# Substitutions in a nanobody directed at Syd

The nanobody covered a largely helical face of Syd from *Idiomarina loihiensis*, together with neighbouring strands and loops. This surface combined nonpolar patches with polar and charged side chains.

Target sequence: MKTLEESIDALMTRYKENVPVRYTEYVEEWNSPIYGTVIDENTVEWTPCRQPEALNFDDLESALEMSFHQSIKTLFGRWYAGDLALDYQGHTISLLQTQSAEDGERLLENITGHILMKRRLKQPETVFIGLGSEDDGLLVTIDNQSGAVGLEWVGKEQHDVLSDSLAAWLDNCQPQVETDKNS

Starting nanobody: EVQLVESGGGLVQAGGSLRLFCAASGFTVSDNYMAWLRQAPGKRREWVALIHSSGRTDYADSVKDRFTISRDNAKNTVSLQMNSLKPEDTAIYFCAAKIPYRWRSTEYDYWGQGTQVTVSS

The predicted pose of the binder on its target:
């Protein structure tokens, strides 16, 4: 069976093949290593690149007194990329990525807020990895204890388990083929 | 659904102080990025202060050390304490929120109606 790293890399390859020109929001100050040709004041082409050093979760784990499931650390530590527009069983999902080391620090701040919310609500701890593109409150998350991939509304527990593992879930995701570059 | 309502604006003499409040309904302020922005007549809207969902704060250089953003999670409000006010601080002040799961977007998801602050010389 594929390792998680192999599943992530295979997805990135499928994405590049099916979405040969990829666009993301351009913010000059961000100076992301994925940025390529600037299209206009708000839009830039991007190409994924490997993180030279994987995003480090150690300080966050120490501060929160917890360990993150390895699949979360591997997902966010492997590539710099734009978010991936994916189809899973006919539904659109945006798989979250980080675009730079600085973007990774922003991700860790947001993970902190999410974990603190789960603790306040006395819910099982999850970490978001994706957004349902049709509704602002729908998250794709990993259950930190089990590694299960599921759907949850912000502030609620996972209500639908999609896969027992991230690797298996990613292998069943397909890139969305864009019909318009900037829509 | 989601509403942000500003209050506390008014007329104040230069060197004075005001405290702005933003009451939120339909979401929890501590789960989101909360910000104050302002727009002076004939100028672009500019960012003033931000409080992250983690609690970290950031300020525009023009207001650093004079303005303080804070939140009251029990009341679900954000406030902006403005000290040592200058005529240049005259503007409509807006409360805005950004959902943290879209941390890279430069656009705010929700906006209040704004409250006028006028600083006389």
């Amino acid at each position: 069976m594929k390792t998680l790293e192999e599943s992530i890399d295979a997805l990135m390859t499928r994405y590049k093949e099916n979405v040969p020109v990829r666009y993301t929001e351009y913010v000059e100050e961000w100076n992301s290593p994925i940025y390529g040709t600037v299209i206009d004041e708000n839009t830039v082409e991007w190409t994924p690149c490997r993180q030279p050093e994987a995003l480090n979760f150690d300080d966050l784990e120490s501060a929160l007194e917890m360990s993150f499931h390895q699949s979360i650390k591997t997902l966010f530590g492997r590539w710099y990329a734009g978010d991936l527009a994916l189809d899973y069983q006919g539904h659109t999902i945006s798989l979250l990525q980080t675009q730079s080391a600085e973007d990774g620090e922003r991700l860790l701040e947001n993970i902190t807020g999410h974990i603190l919310m789960k603790r306040r609500l006395k819910q099982p701890e999850t970490v978001f990895i994706g957004l349902g593109s049709e509704d602002d409150g729908l998250l794709v998350t990993i259950d930190n204890q089990s590694g299960a991939v599921g759907l949850e509304w912000v502030g609620k527990e996972q209500h639908d388990v999609l896969s027992d593992s991230l690797a298996a879930w990613l292998d069943n995701c397909q890139p969305q083929v864009e019909t318009d570059k900037n829509s | 659904e989601v509403q942000l309502v500003e209050s506390g604006g008014g007329l104040v003499q230069a060197g004075g102080s005001l405290r702005l409040f933003c009451a939120a309904s339909g979401f929890t302020v501590s789960d989101n990025y909360m910000a104050w922005l302002r727009q002076a007549p004939g100028k672009r809207r500019e960012w003033v202060a931000l409080i992250h969902s983690s609690g970290r704060t950031d300020y525009a250089d023009s207001v650093k050390d004079r303005f303080t953003i804070s939140r009251d999670n029990a009341k679900n409000t954000v406030s902006l304490q403005m000290n040592s006010l200058k005529p240049e601080d005259t503007a409509i002040y807006f409360c805005a929120a950004k959902i943290p799961y879209r941390w890279r977007s430069t656009e705010y998801d929700y906006w209040g109606q704004g409250t006028q602050v006028t600083v006389s010389s």

All structures and binding outcomes were predicted by computation, and none was measured experimentally. Residues were numbered sequentially along each chain, not by an antibody convention. Each design was made from, and compared with, the best one so far, termed the reference.

## Design 1: Arg102Phe and Ser105Asn

In the binder's CDR3, Arg102 lay against target Leu131 and formed a salt bridge with target Asp136, while Ser105 grazed target Glu25. The design was a far poorer predicted binder, and the starting sequence remained the reference. It could not be placed reliably on Syd. Loss of the charge pair was a plausible cause, although neither substitution was tested alone.

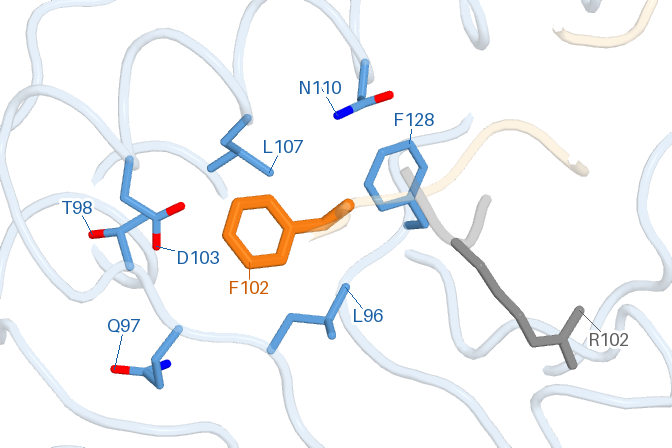
Arg102Phe, with the old binder overlaid on the new pose, showing the old side chain in gray, the new in orange and target residues, including Leu96, Leu107 and Phe128, in blue. In every panel, a dashed line is a polar contact in that particular model; the discussion ignores those that don't recur across predictions.

## Design 2: Ser53Asn and Ile99Thr

Ser53 in CDR2 made marginal contact with target Glu109 and Gly113, as did Ile99 in CDR3 with target Asp136. Replacing both gave a far better predicted binder, which became the reference.

Binder Asn53 only brushed target Asn110, Gly113 and His114, binder Thr99 had no persistent partner, and binder Thr106 lost its hydrogen bonding to target Glu25. These contacts did not explain the gain, which may have reflected loop conformation.

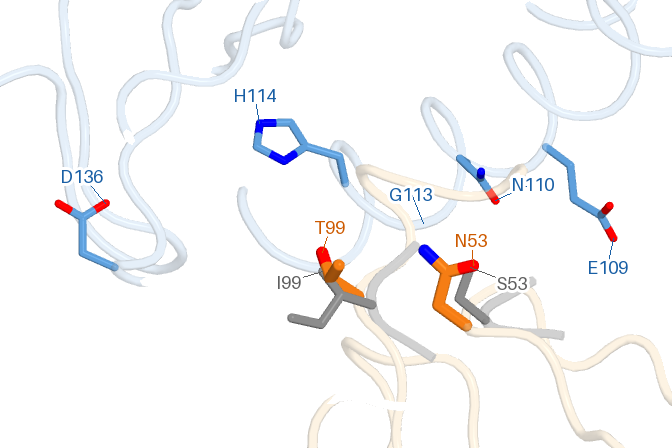
Ser53Asn and Ile99Thr, with target Glu109, Asn110, Gly113, His114 and Asp136.

## Design 3: Tyr33Phe

Tyr33 in CDR1 rested against target Asn110 and hydrogen-bonded to it. Predicted binding was essentially unchanged, and the reference was kept. Phe33 preserved the packing without the hydrogen bond, suggesting that the hydroxyl contributed little.

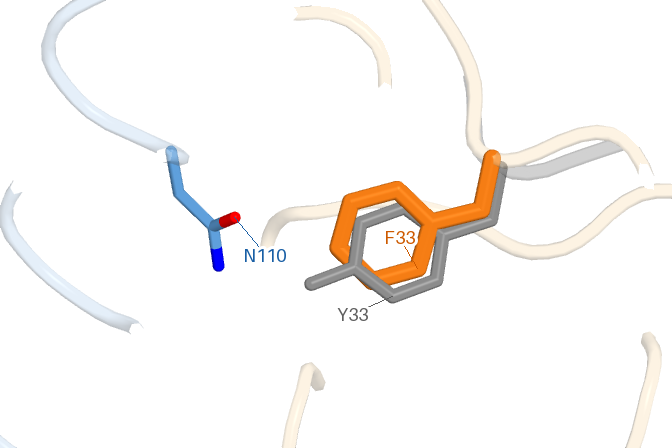
Tyr33Phe, with target Asn110.

## Design 4: Asn53Ser and Ser105Lys

Binder Asn53 lightly touched target Asn110, Gly113 and His114, and binder Ser105 skirted target Glu25. The result was a comparable predicted binder and was not adopted. Ser53 and Lys105 remained peripheral, while binder His52 gained a hydrogen bond to target Glu109. The tolerated return to serine hinted that Ile99Thr mattered more in design 2.

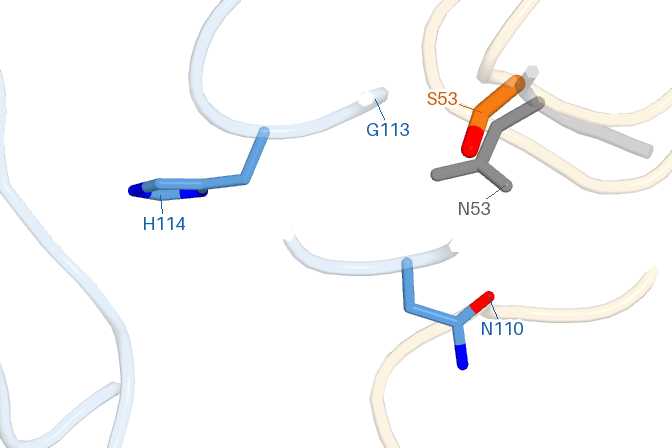
Asn53Ser, with target Asn110, Gly113 and His114.

## Design 5: Ser105Lys

Binder Ser105, in faint contact with target Glu25, was next replaced alone. This design was neither a better nor a poorer predicted binder, so the reference stood. Lys105 formed a salt bridge with target Asp135, but such pairs can yield little when water competes for both charges.

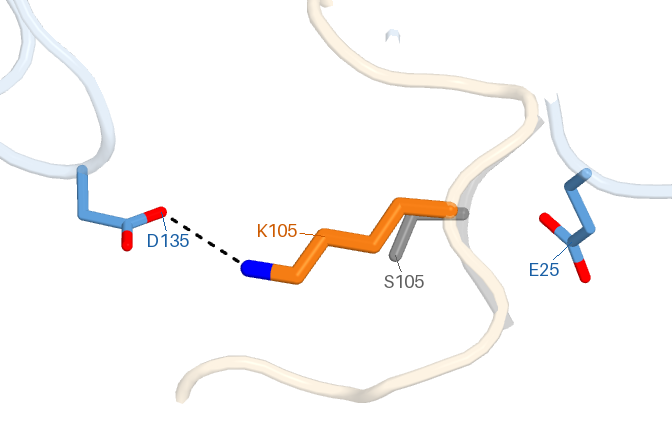
Ser105Lys, with target Glu25 and Asp135.

## Design 6: Asn53Thr

Threonine replaced binder Asn53, which bordered target Asn110, Gly113 and His114. A better predicted binder resulted and was taken as the reference. Thr53 merely grazed target Glu109, Asn110 and Gly113, and binder Ser54 lost its packing against Glu109. The contacts offered no clear explanation, though a β-branched residue may have suited the loop in this background.

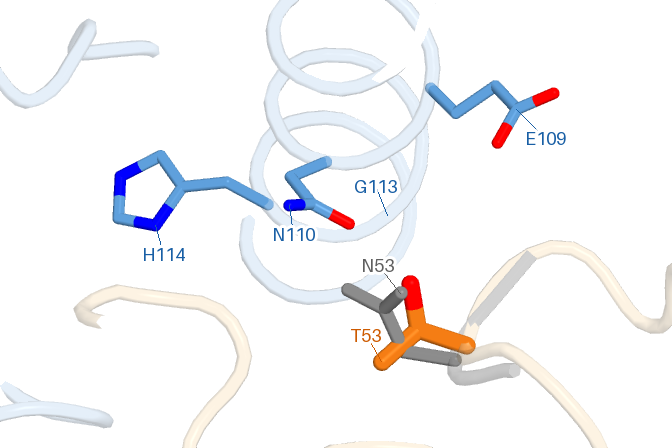
Asn53Thr, with target Glu109, Asn110, Gly113 and His114.

## Design 7: Thr53Ser, Arg56Ser and Asp58Tyr

Within CDR2, Thr53 skimmed the target helix, Arg56 formed a salt bridge with target Glu109, and Asp58 had no lasting contact. Together the substitutions produced a poorer predicted binder and were dropped.

Binder Ser56 and Tyr58 both hydrogen-bonded to target Glu109, with Tyr58 also packing against it. Neutral donors may have been an inadequate replacement for the positive charge, but the individual effects were not separated.

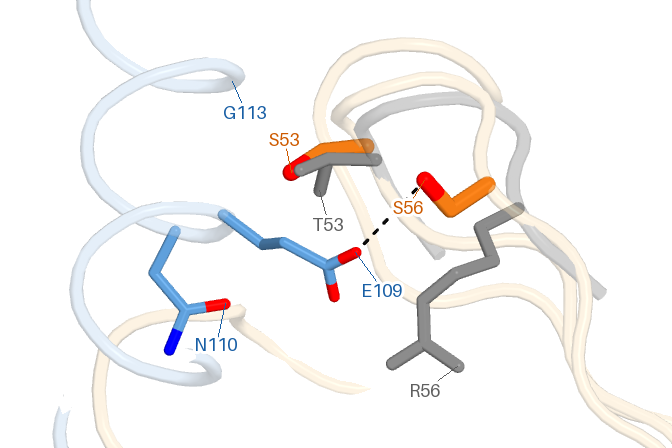
Arg56Ser and Thr53Ser, with target Glu109, Asn110 and Gly113.

## Design 8: Arg56Asn, Tyr101Leu and Arg104Asn

Binder Arg56 paired with target Glu109. Binder Tyr101 hydrogen-bonded to target His114 and sat among target Phe128, Leu131, Leu139 and Val154. Binder Arg104 formed salt bridges with target Asp83 and Asp103.

This was a much poorer predicted binder, and the reference was retained. No dependable binding mode emerged, probably because charge pairing and aromatic packing were removed together.

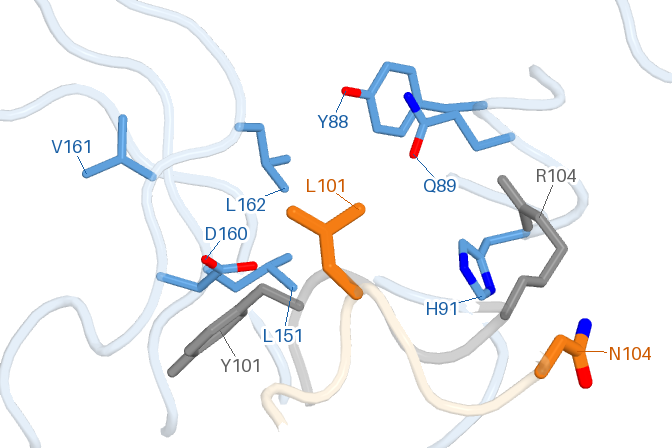
Tyr101Leu and Arg104Asn, with the old binder overlaid on the new pose and target residues including Tyr88, His91, Leu151 and Asp160.

## Design 9: Thr53Ser and Asp109Gln

Binder Thr53 lay at the edge of target Glu109, Asn110 and Gly113, whereas the binder's own Asp109 made no sustained contact. The design proved a similar predicted binder and was not carried forward. Ser53 gained a hydrogen bond to target Asn110 without evident net benefit, and binder Gln109 stayed unengaged.

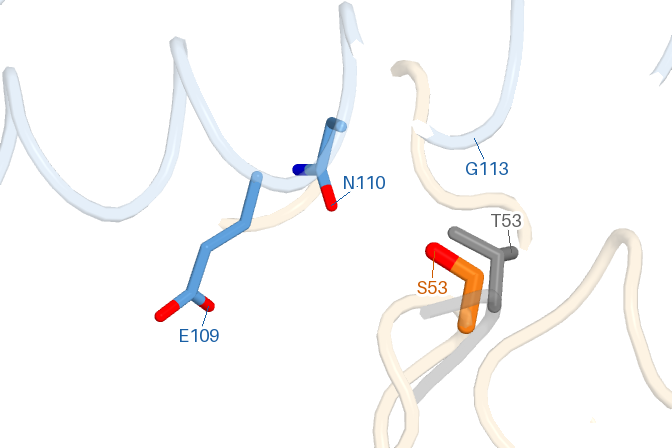
Thr53Ser, with target Glu109, Asn110 and Gly113.

## Design 10: Arg56Tyr and Tyr101Leu

Binder Arg56 supplied the salt bridge to target Glu109, and binder Tyr101 spanned target His114 and the adjacent nonpolar patch. Their replacement yielded a far poorer predicted binder, leaving the reference in place.

Tyr56 only packed against Glu109. Leu101 still met target Phe128, Leu131 and Leu139 but no longer reached His114 or Val154, and the backbone of binder Pro100 lost its hydrogen bond to target Asn110. Leucine probably lacked the reach and polar tip that suited this site, although the lost charge at position 56 may also have contributed.

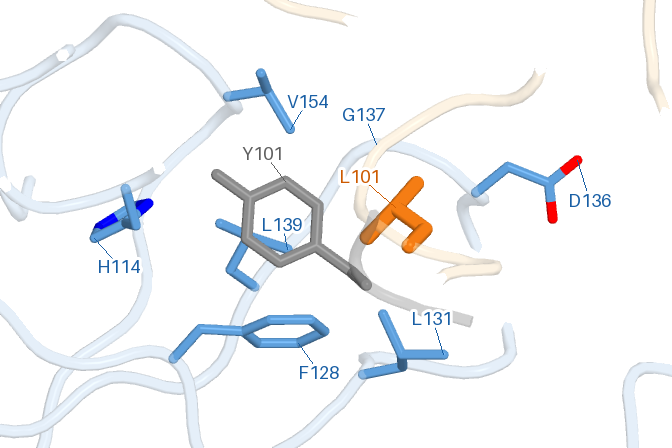
Tyr101Leu, with target residues including His114, Phe128, Leu131, Leu139 and Val154.

## Design 11: Pro100Ile and Ser105Lys

Binder Pro100 engaged target Asn110 through packing and a backbone hydrogen bond, while binder Ser105 scarcely reached target Glu25. The pair made a poorer predicted binder and was set aside.

Ile100 kept proline's contacts and Lys105 remained marginal. Elsewhere, binder Arg56 lost its salt bridge to target Glu109 and binder Tyr33 its packing against Asn110, suggesting that the neighbouring loops had shifted unfavorably.

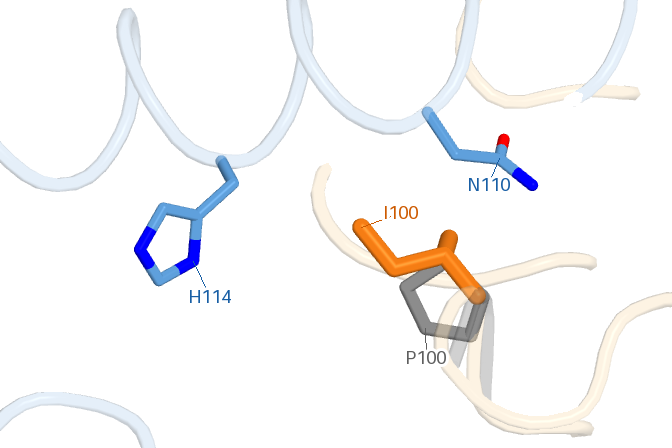
Pro100Ile, with target Asn110 and His114.

## Design 12: Thr53Ser, Pro100Ile and Ser105Lys

The same substitutions at binder Pro100 and Ser105 were combined with replacement of Thr53, which lightly touched target Glu109, Asn110 and Gly113. The combination was a better predicted binder and became the reference.

Ile100 now packed against target Gly113 and His114 as well as Asn110. Binder His52 settled against target Glu109 and Asn110, hydrogen-bonding to the latter, while Lys105 had no stable partner. Only position 53 distinguished this design from design 11, so the smaller serine may have given isoleucine room to seat against the helix.

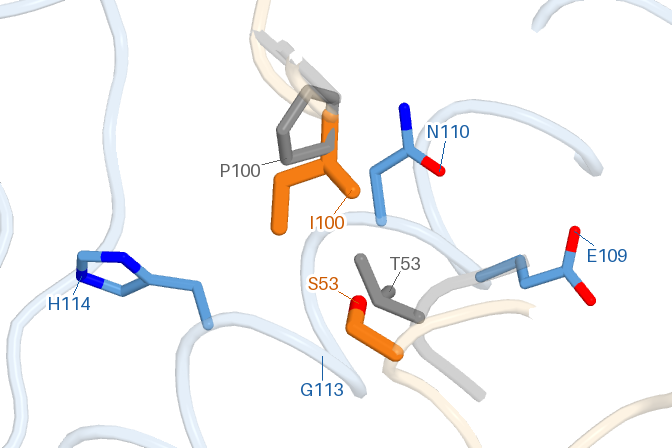
Pro100Ile and Thr53Ser, with target Glu109, Asn110, Gly113 and His114.

## Design 13: Ser53Asn and Ile100Val

Binder Ser53 brushed target Gly113 and Leu116, and binder Ile100 covered target Asn110, Gly113 and His114. Changing both led to a poorer predicted binder, which was not kept. Val100 held only Asn110, and binder His52 moved from target Glu109 and Asn110 to Arg106. A shorter side chain at 100, a larger one at 53, or both may have loosened the fit.

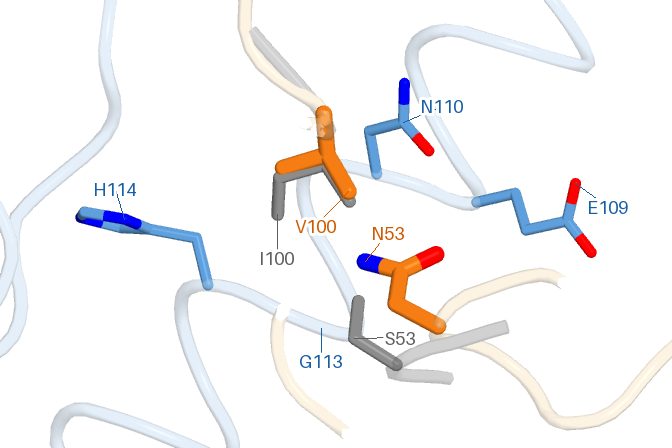
Ile100Val and Ser53Asn, with target Glu109, Asn110, Gly113 and His114.

## Design 14: Arg104Tyr

Binder Arg104 paired with target Asp83 and Asp103, lay against target Trp30 and Gln99, and hydrogen-bonded to the target backbone at Gln97. With tyrosine, the nanobody was a poorer predicted binder, and the reference held.

Tyr104 preserved the packing and hydrogen-bonded to target Asp103 and the backbone of Gln97 and Thr98, but could form no salt bridges. This implied that the acidic site favored positive charge over neutral hydrogen bonding.

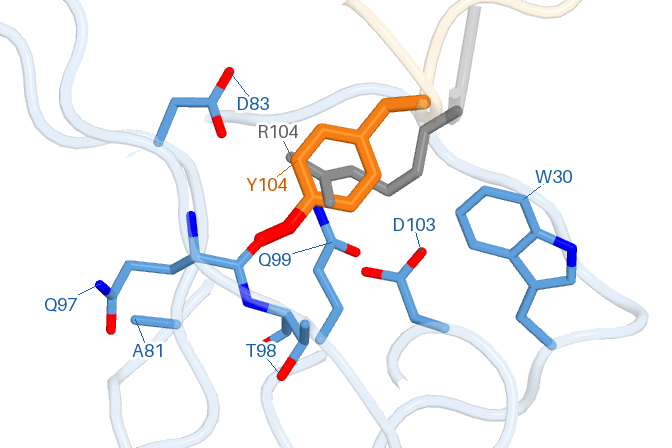
Arg104Tyr, with target residues including Trp30, Asp83, Gln97, Thr98, Gln99 and Asp103.

## The resulting nanobody

Design 12 was the best overall and a far better predicted binder than the start. It carried Ile99Thr, Pro100Ile and Ser105Lys, with position 53 restored to serine.

Final sequence: EVQLVESGGGLVQAGGSLRLFCAASGFTVSDNYMAWLRQAPGKRREWVALIHSSGRTDYADSVKDRFTISRDNAKNTVSLQMNSLKPEDTAIYFCAAKTIYRWRKTEYDYWGQGTQVTVSS

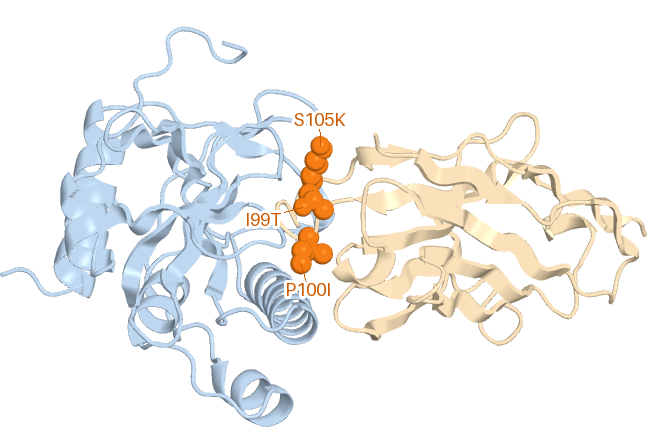
The whole final complex, with Syd in pale blue, the nanobody in pale orange and side chains that differ from the start as orange spheres.

## What the predictions favored

CDR3 carried most of the confidently modelled final interface. The predictions favored arginine at binder position 104, facing target Asp83 and Asp103. Binder Tyr101, between target His114 and the nonpolar patch, also appeared preferred, as did binder Arg56 and Arg102 opposite target Glu109 and Asp136, though these were changed only in combinations. Binder Trp103 lay against target Leu96, Arg106, Leu107 and Phe128, and binder Asp31 paired with target Arg120; neither was varied.

Along the target helix, binder positions 53 and 100 appeared coupled. Threonine at 53 suited Pro100, whereas Ile100 was favored with serine. Binder Thr99 accompanied the largest gain without a persistent contact, while Lys105 and the Tyr33 hydroxyl mattered little when tested alone. The predictions argued against neutralizing the interface arginines, shortening Tyr101, or combining Ile100 with Thr53.